# Mutating a minibinder against a rat coronavirus protein

The binder covers a surface of the rat coronavirus 12.7 kDa non-structural protein where a helix meets a set of strands. The helix presents aromatic and acidic side chains, while the strands offer hydrophobic patches, hydroxyl groups and exposed backbone.

Target sequence: MEIWHVSDARLRRTRDFGVTRLEDFCFQFNYIQPRVGYCRVPLKAWCSNQGKFAAQFTLKSCEKSGQEKVITSFTAYDKTVKKAVSKLVEEAVDFIIWRATYLERNV

Starting minibinder, 83 residues: MSKREELQDNADLRLSYLEFKIREILAAHGGNEDVEGDVRLDENNRPRLRIIGDVSSPEVREAILDLIRSFYRQLESFERLIQ

Co-folded model of the target and the binder:
Amino acid sequence: MEIWHVSDARLRRTRDFGVTRLEDFCFQFNYIQPRVGYCRVPLKAWCSNQGKFAAQFTLKSCEKSGQEKVITSFTAYDKTVKKAVSKLVEEAVDFIIWRATYLERNV
Amino acid sequence: MSKREELQDNADLRLSYLEFKIREILAAHGGNEDVEGDVRLDENNRPRLRIIGDVSSPEVREAILDLIRSFYRQLESFERLIQ
Repeated sequence: MEIWHVSDARLRRTRDFGVTRLEDFCFQFNYIQPRVGYCRVPLKAWCSNQGKFAAQFTLKSCEKSGQEKVITSFTAYDKTVKKAVSKLVEEAVDFIIWRATYLERNV
Repeated sequence: MSKREELQDNADLRLSYLEFKIREILAAHGGNEDVEGDVRLDENNRPRLRIIGDVSSPEVREAILDLIRSFYRQLESFERLIQ
């Protein structure tokens, strides 16, 4: 299946997708700047509650060696690109805050 | 670190987050926050989750199931999700 992507530059250009908040949190917590992608979900791949669009990005950090380390990834679904990206950002920011606040406290 | 070990680390991280979110829901509804989970990779490197905890209402149950669906979605390869 072919994935339809708008470049990261196009996502930032529209501004209404809410990507700026995720970018700010990634910068603040020393993650690699996020590269958010989206595509239309083909009918055979979606069920009644997933929606027509998927948005995705991979959370990465930069190790001292300069090598990228994949931490985890995020996917969200909705009826529009804007809503799918909004859900994605909300969950990713919540995860970033949790990791900084609760997980690292126990180290 | 092998690829399988990287996948297991990701799954363990997501499980810790999932347990936290479930405990938040249980606390908000006055429930027992005693939640315990385990995640292992099968032979195809796909996660298999086991979670033990008490669920007090259908509303709480549905909220937890949504979190579990998200857990699997976030660990699944994007290509397989949108095939």

The binder's first helix lays L13, S16, Y17 and F20 across the target's aromatic patch of F95, W98 and Y102. Binder R14 and K21 form salt bridges with target E91 and D94, and the second helix meets the target strand around T75. All structures and outcomes here are computed by a model, so they are plausible but untested.

## Round 1: Q74I

Binder Q74, in the second helix, rests against target F74 and T75 and hydrogen-bonds to E91 and the T75 backbone. Replacing it with isoleucine is expected to hurt. I74 touches target S73 and F74 without those bonds, and its branch near the backbone may fit poorly against the strand.

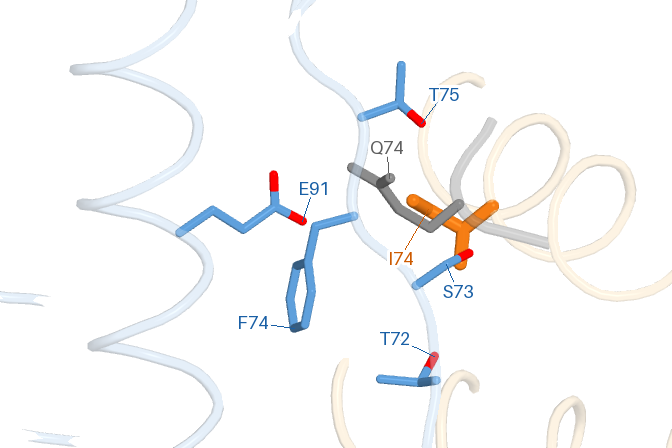
Q74I near target F74, T75 and E91, with the old side chain gray, the new one orange and target residues blue. Only one of the repeated predictions is pictured each time, with dashes for its possible hydrogen bonds; the text counts only contacts that most of the models share.

## Round 2: Y17F, S70F and Q74T

Binder Y17 hydrogen-bonds to target D94 and lies on F95 and W98, while binder S70 and Q74 both bond to target E91. The triple mutant comes out far behind in the prediction. It has no reliable placement on the target, so contacts cannot identify the cause.

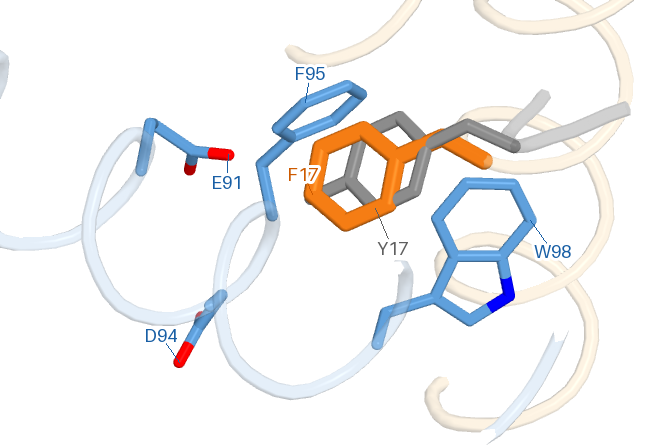
Y17F beside target D94, F95 and W98.

## Round 3: Q74L

Leucine replaces the glutamine that bonds to target T75 and E91. The result is about level by the score, and Q74 stays. The binder shifts, with L74 against target F74 and T75. Since leucine also lacks the hydrogen bonds, isoleucine's problem is probably shape.

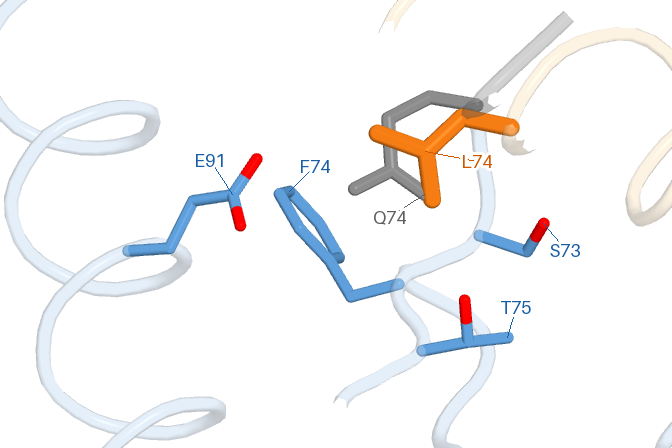
Q74L beside target F74, T75 and E91.

## Round 4: S16E and Q74N

Binder S16 touches target W98, and binder Q74 links target T75 and E91. Mutating both is expected to make little difference, so neither change is kept. E16 still meets W98, and the shorter amide of N74 reaches both partners, which may explain the tie.

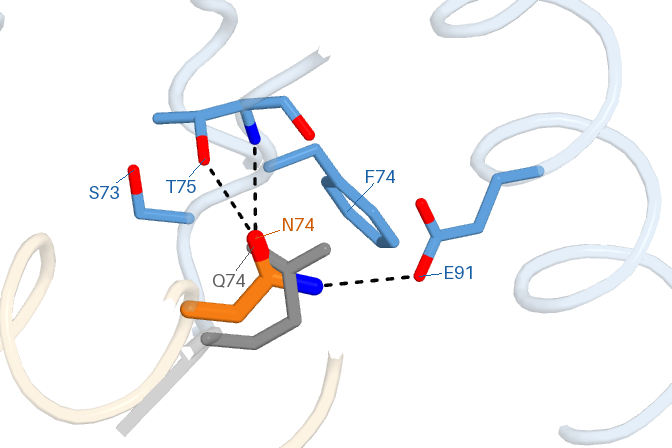
Q74N beside target F74, T75 and E91.

## Round 5: S16D and Q74H

The same positions, facing target W98 and the T75 region, now receive aspartate and histidine. This design is far inferior by the score. The model cannot place it with confidence, and the two effects cannot be separated.

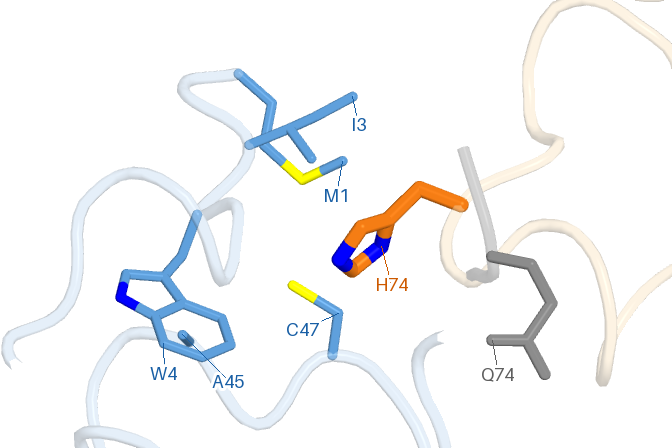
Q74H near target M1, I3 and W4, with the old binder laid onto the new pose.

## Round 6: R73F

Binder R73 bonds to the backbone of target T75 and leans on Y77. Phenylalanine comes out about even in the prediction and is not adopted. In a shifted pose F73 meets target Q50, and new hydrogen bonds from binder N10 and S16 may offset those that R14 loses.

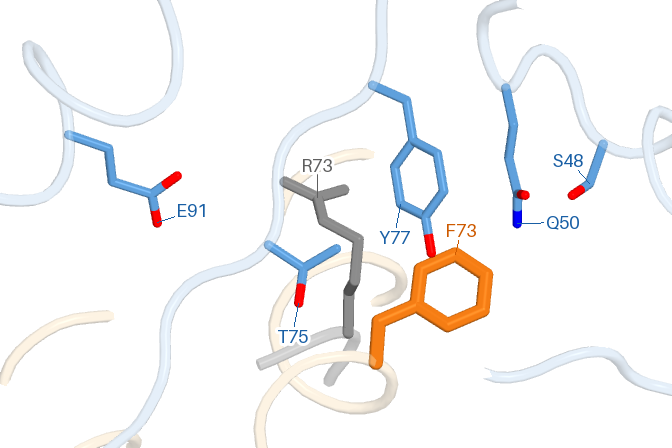
R73F with target Q50, T75 and Y77.

## Round 7: F20Y

Binder F20, in the first helix, lies against target W98 and Y102. Tyrosine is superior by the score, giving a new best design so far. The ring keeps both partners, and its hydroxyl has no evident bond to the target. The gain may arise in the second helix, where binder E76 and S77 reach target H5 and S7, although Q74 loses its bond to target E91.

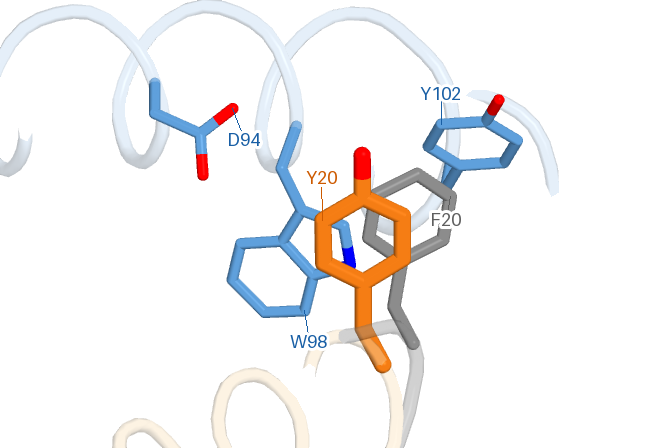
F20Y beside target D94, W98 and Y102.

## Round 8: V60A and Q74N

Binder V60 has no lasting target contact, while Q74 now touches target F74 and bonds to T75. Together the mutations are expected to help, and both are carried forward. A60 stays off the interface, and N74 bonds to the T75 backbone and regains E91. That link may contribute, but asparagine brings no gain alongside S16E in round 4, so the credit is unresolved.

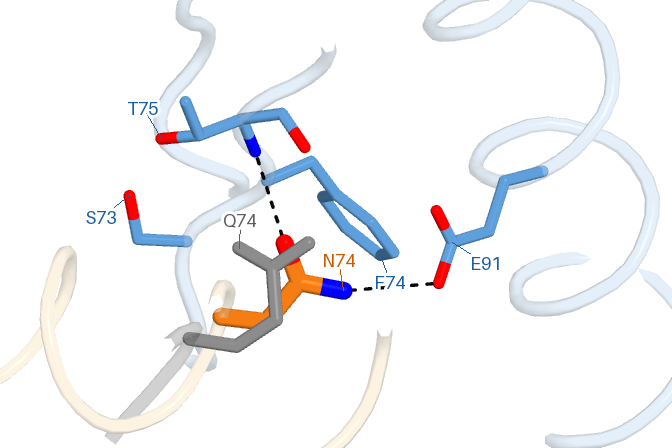
Q74N among target S73, F74, T75 and E91.

## Round 9: S16E and Y17F

Binder S16 now touches target W98 and Y102, and Y17 bonds to target D94. The pair ties with the best design so far and is set aside. E16 keeps serine's partners, while F17 loses the bond but contacts D94, F95 and W98, suggesting that the ring matters more than its hydroxyl.

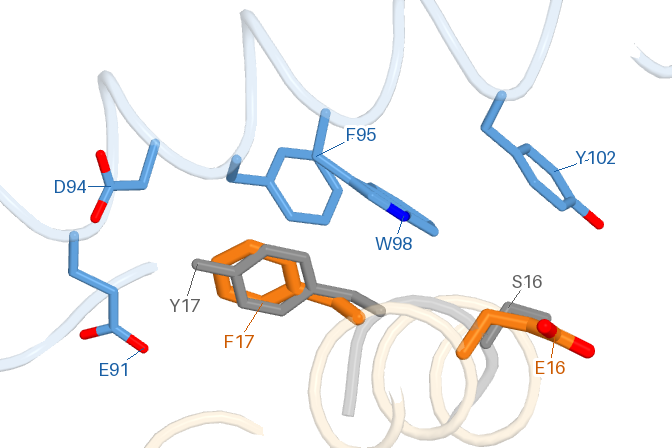
Y17F and S16E against target D94, F95, W98 and Y102.

## Round 10: S70A and E76D

Binder S70 only grazes target E91, and binder E76 has no consistent partner. Shortening both leaves the prediction essentially unchanged, and neither is kept. A70 still brushes E91 and D76 skims target M1 and I3, contacts probably too marginal to matter.

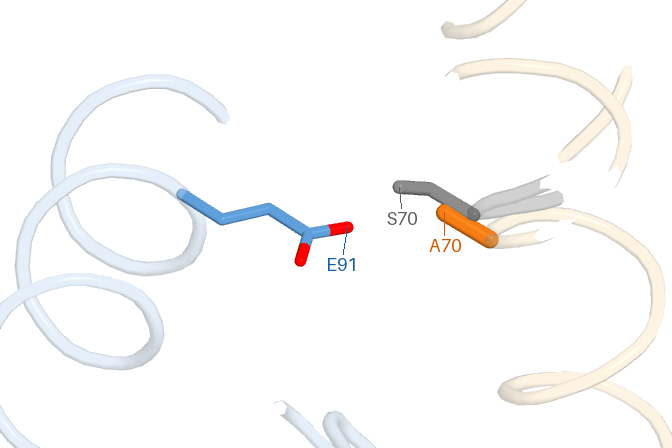
S70A near target E91.

## Round 11: L13Y, Y20M and N74F

Binder L13 sits on target F95 and W98, Y20 rests on W98, and N74 bonds to target T75 and E91. These mutations are expected to hurt badly. No dependable pose emerges. Larger rings may crowd the interface, but no single mutation can be blamed.

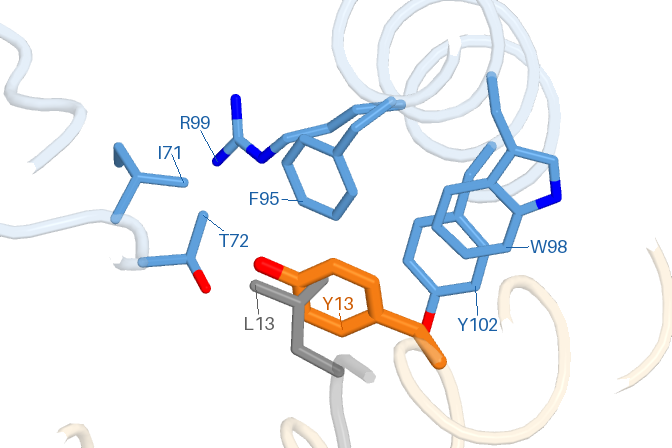
L13Y among target T72, F95, W98 and Y102.

## Round 12: F78N, R80W and L81F

Near the binder's end, F78 now covers target V70, T72 and S73, L81 touches target T58, and R80 has no regular contact. The variant comes out level and is not retained. N78 hardly reaches the target, whereas W80 finds a patch including C39 and Y77, and F81 one including Y38 and Q56. New packing may simply balance what is lost.

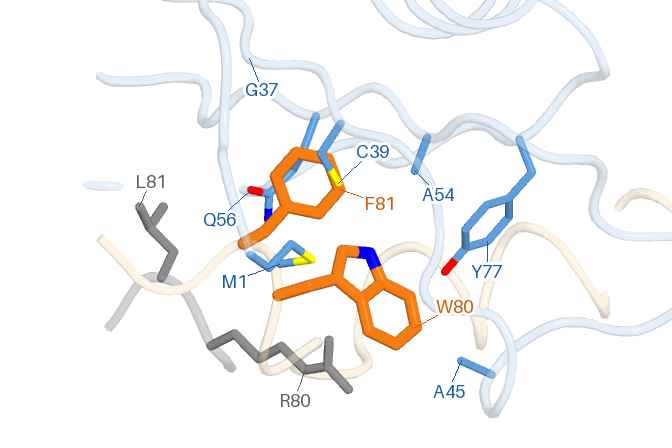
L81F and R80W near target C39, Q56 and Y77, with the old binder laid onto the new pose.

## Round 13: F78L

Leucine replaces the binder ring that covers target V70, T72 and S73. It is probably inferior by the score, so F78 stays. L78 keeps T72 and S73 but misses V70, perhaps for lack of reach.

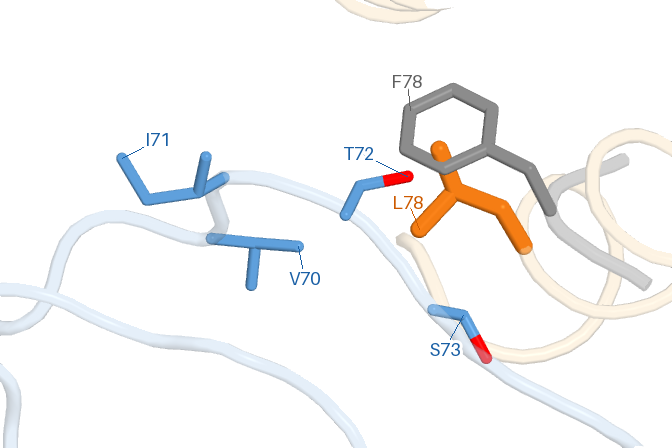
F78L beside target V70, T72 and S73.

## Round 14: S16E, F78Y and L81V

Binder S16 meets target W98 and Y102, F78 lies along target V70, T72 and S73, and L81 touches target T58. The combination comes out ahead in the prediction and becomes the best design so far. E16 keeps the same partners, Y78 holds V70 and T72, and V81 moves onto V70. Packing around V70 is a plausible cause, though this round isolates no mutation.

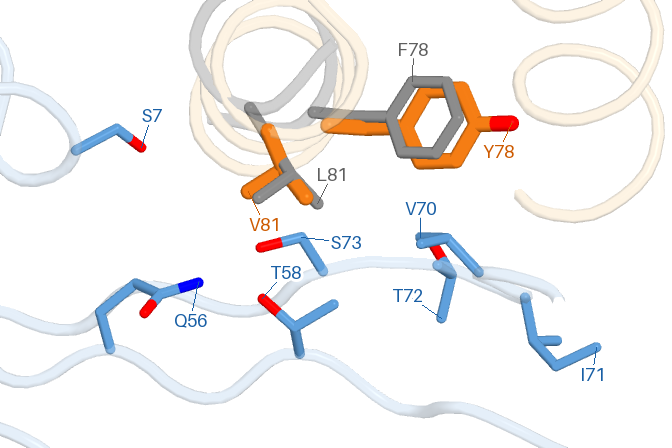
F78Y and L81V near target T58, V70 and T72.

## Round 15: Y17F and E24R

Binder Y17 bonds to target D94, while E24, further along the first helix, lacks a stable contact. The pair is expected neither to help nor to hurt, and is dropped. F17 stays on the aromatic patch. R24 forms a salt bridge with D94 as binder K21 switches from D94 to E91, which looks like an even exchange.

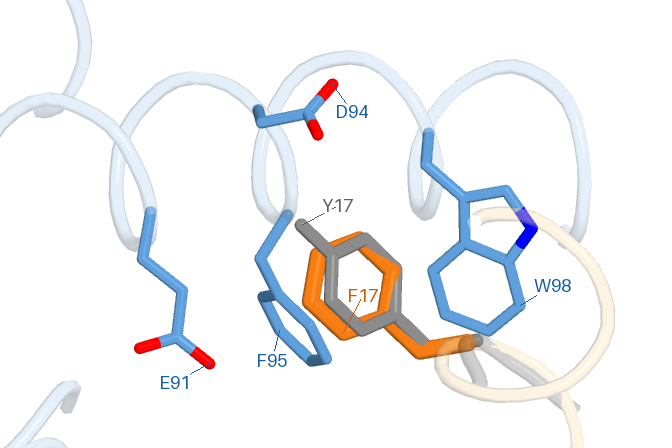
Y17F with target E91, D94, F95 and W98.

## Round 16: Y17F and E76D

The removal of the hydroxyl that bonds to target D94 is paired with shortening binder E76, which now touches target H5. By the score little changes, and the best design so far stands. F17 keeps its aromatic packing and D76 hydrogen-bonds to H5, so one bond may compensate for another.

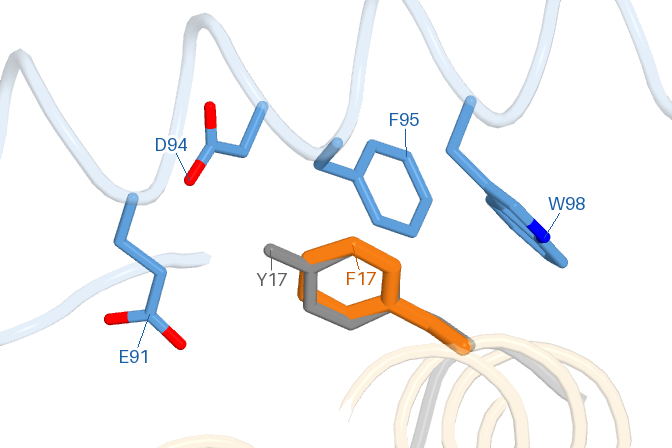
Y17F facing target D94, F95 and W98.

## Round 17: V81Y

Binder V81 rests on target V70. The much larger tyrosine finishes about even in the prediction, so valine stays. Y81 retains V70, adds target T58 and hydrogen-bonds to K60. There appears to be room here, but extra contacts need not improve a design.

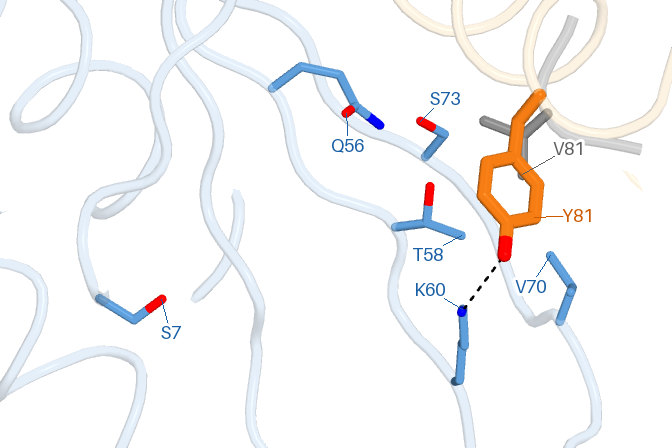
V81Y beside target T58, K60 and V70.

## Round 18: E19K and S70A

Binder E19 makes no sustained target contact, and S70 only brushes target E91. The pair is slightly superior by the score and is carried forward. Neither new residue holds the target, but binder L13, R14 and Y17 gain contacts with target Y102, S73 and D94, respectively. The effect may be indirect, through altered charge or alanine's preference for helices.

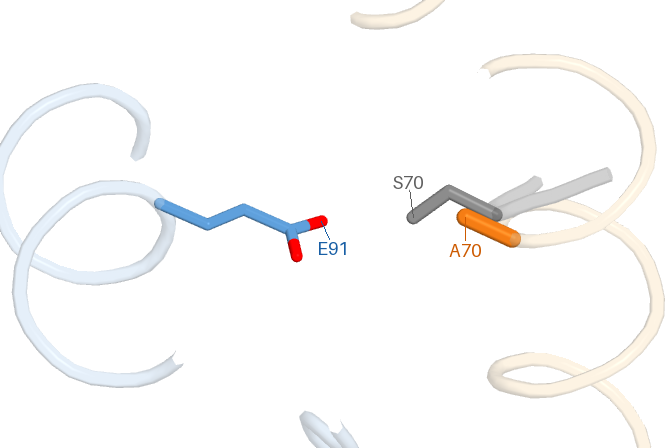
S70A beside target E91.

## Round 19: V81L

Binder V81, on target V70, reverts to leucine. This is expected to hurt, and valine is retained. L81 leaves V70 for target T58. Because the larger tyrosine keeps V70 and is tolerated, losing that contact is a likelier cause than size.

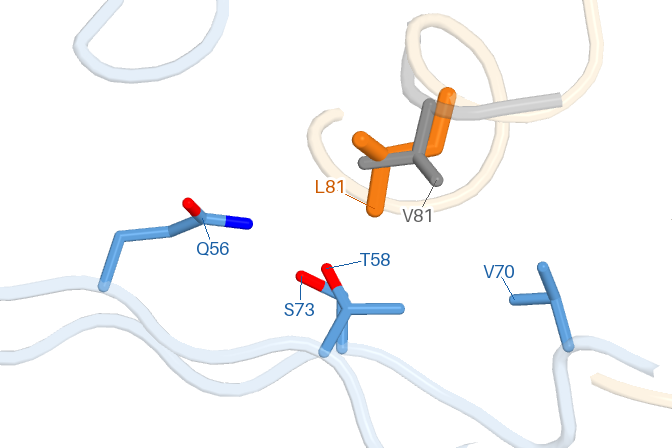
V81L near target T58 and V70.

## The final design

The overall best design is that of round 18, which comes out far ahead of the start and has a confidently predicted interface. It carries S16E, E19K, F20Y, V60A, S70A, Q74N, F78Y and L81V.

Final sequence: MSKREELQDNADLRLEYLKYKIREILAAHGGNEDVEGDVRLDENNRPRLRIIGDVSSPEAREAILDLIRAFYRNLESYERVIQ

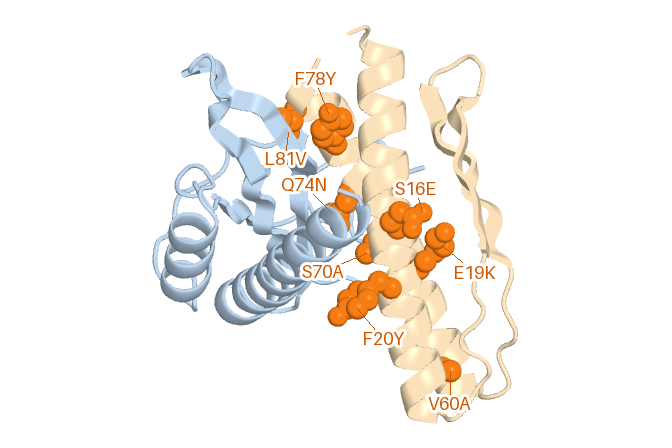
The final complex, with the target pale blue, the binder pale orange and side chains that differ from the start as orange spheres.

## What this target wants from a binder

On the binder's first helix, the predictions favor hydrophobic cover for target F95, W98 and Y102: leucine at 13, an aromatic ring at 17, and tyrosine over phenylalanine at 20. Binder R14 and K21 pair with target E91 and D94 in the final model, though neither is tested by mutation.

On the second helix, they favor an amide at 74 that can link the target's T75 backbone to E91, with leucine a tolerated alternative. They also favor packing on target V70, from valine at 81 and probably an aromatic ring at 78. Tyrosine serves about equally at 81.

The predictions argue against isoleucine at 74, leucine at 81 and probably leucine at 78. The combinations with the largest losses all place threonine, histidine or phenylalanine at 74 while also altering contacts with the aromatic patch, so those combinations are best avoided, even though their individual effects remain unknown.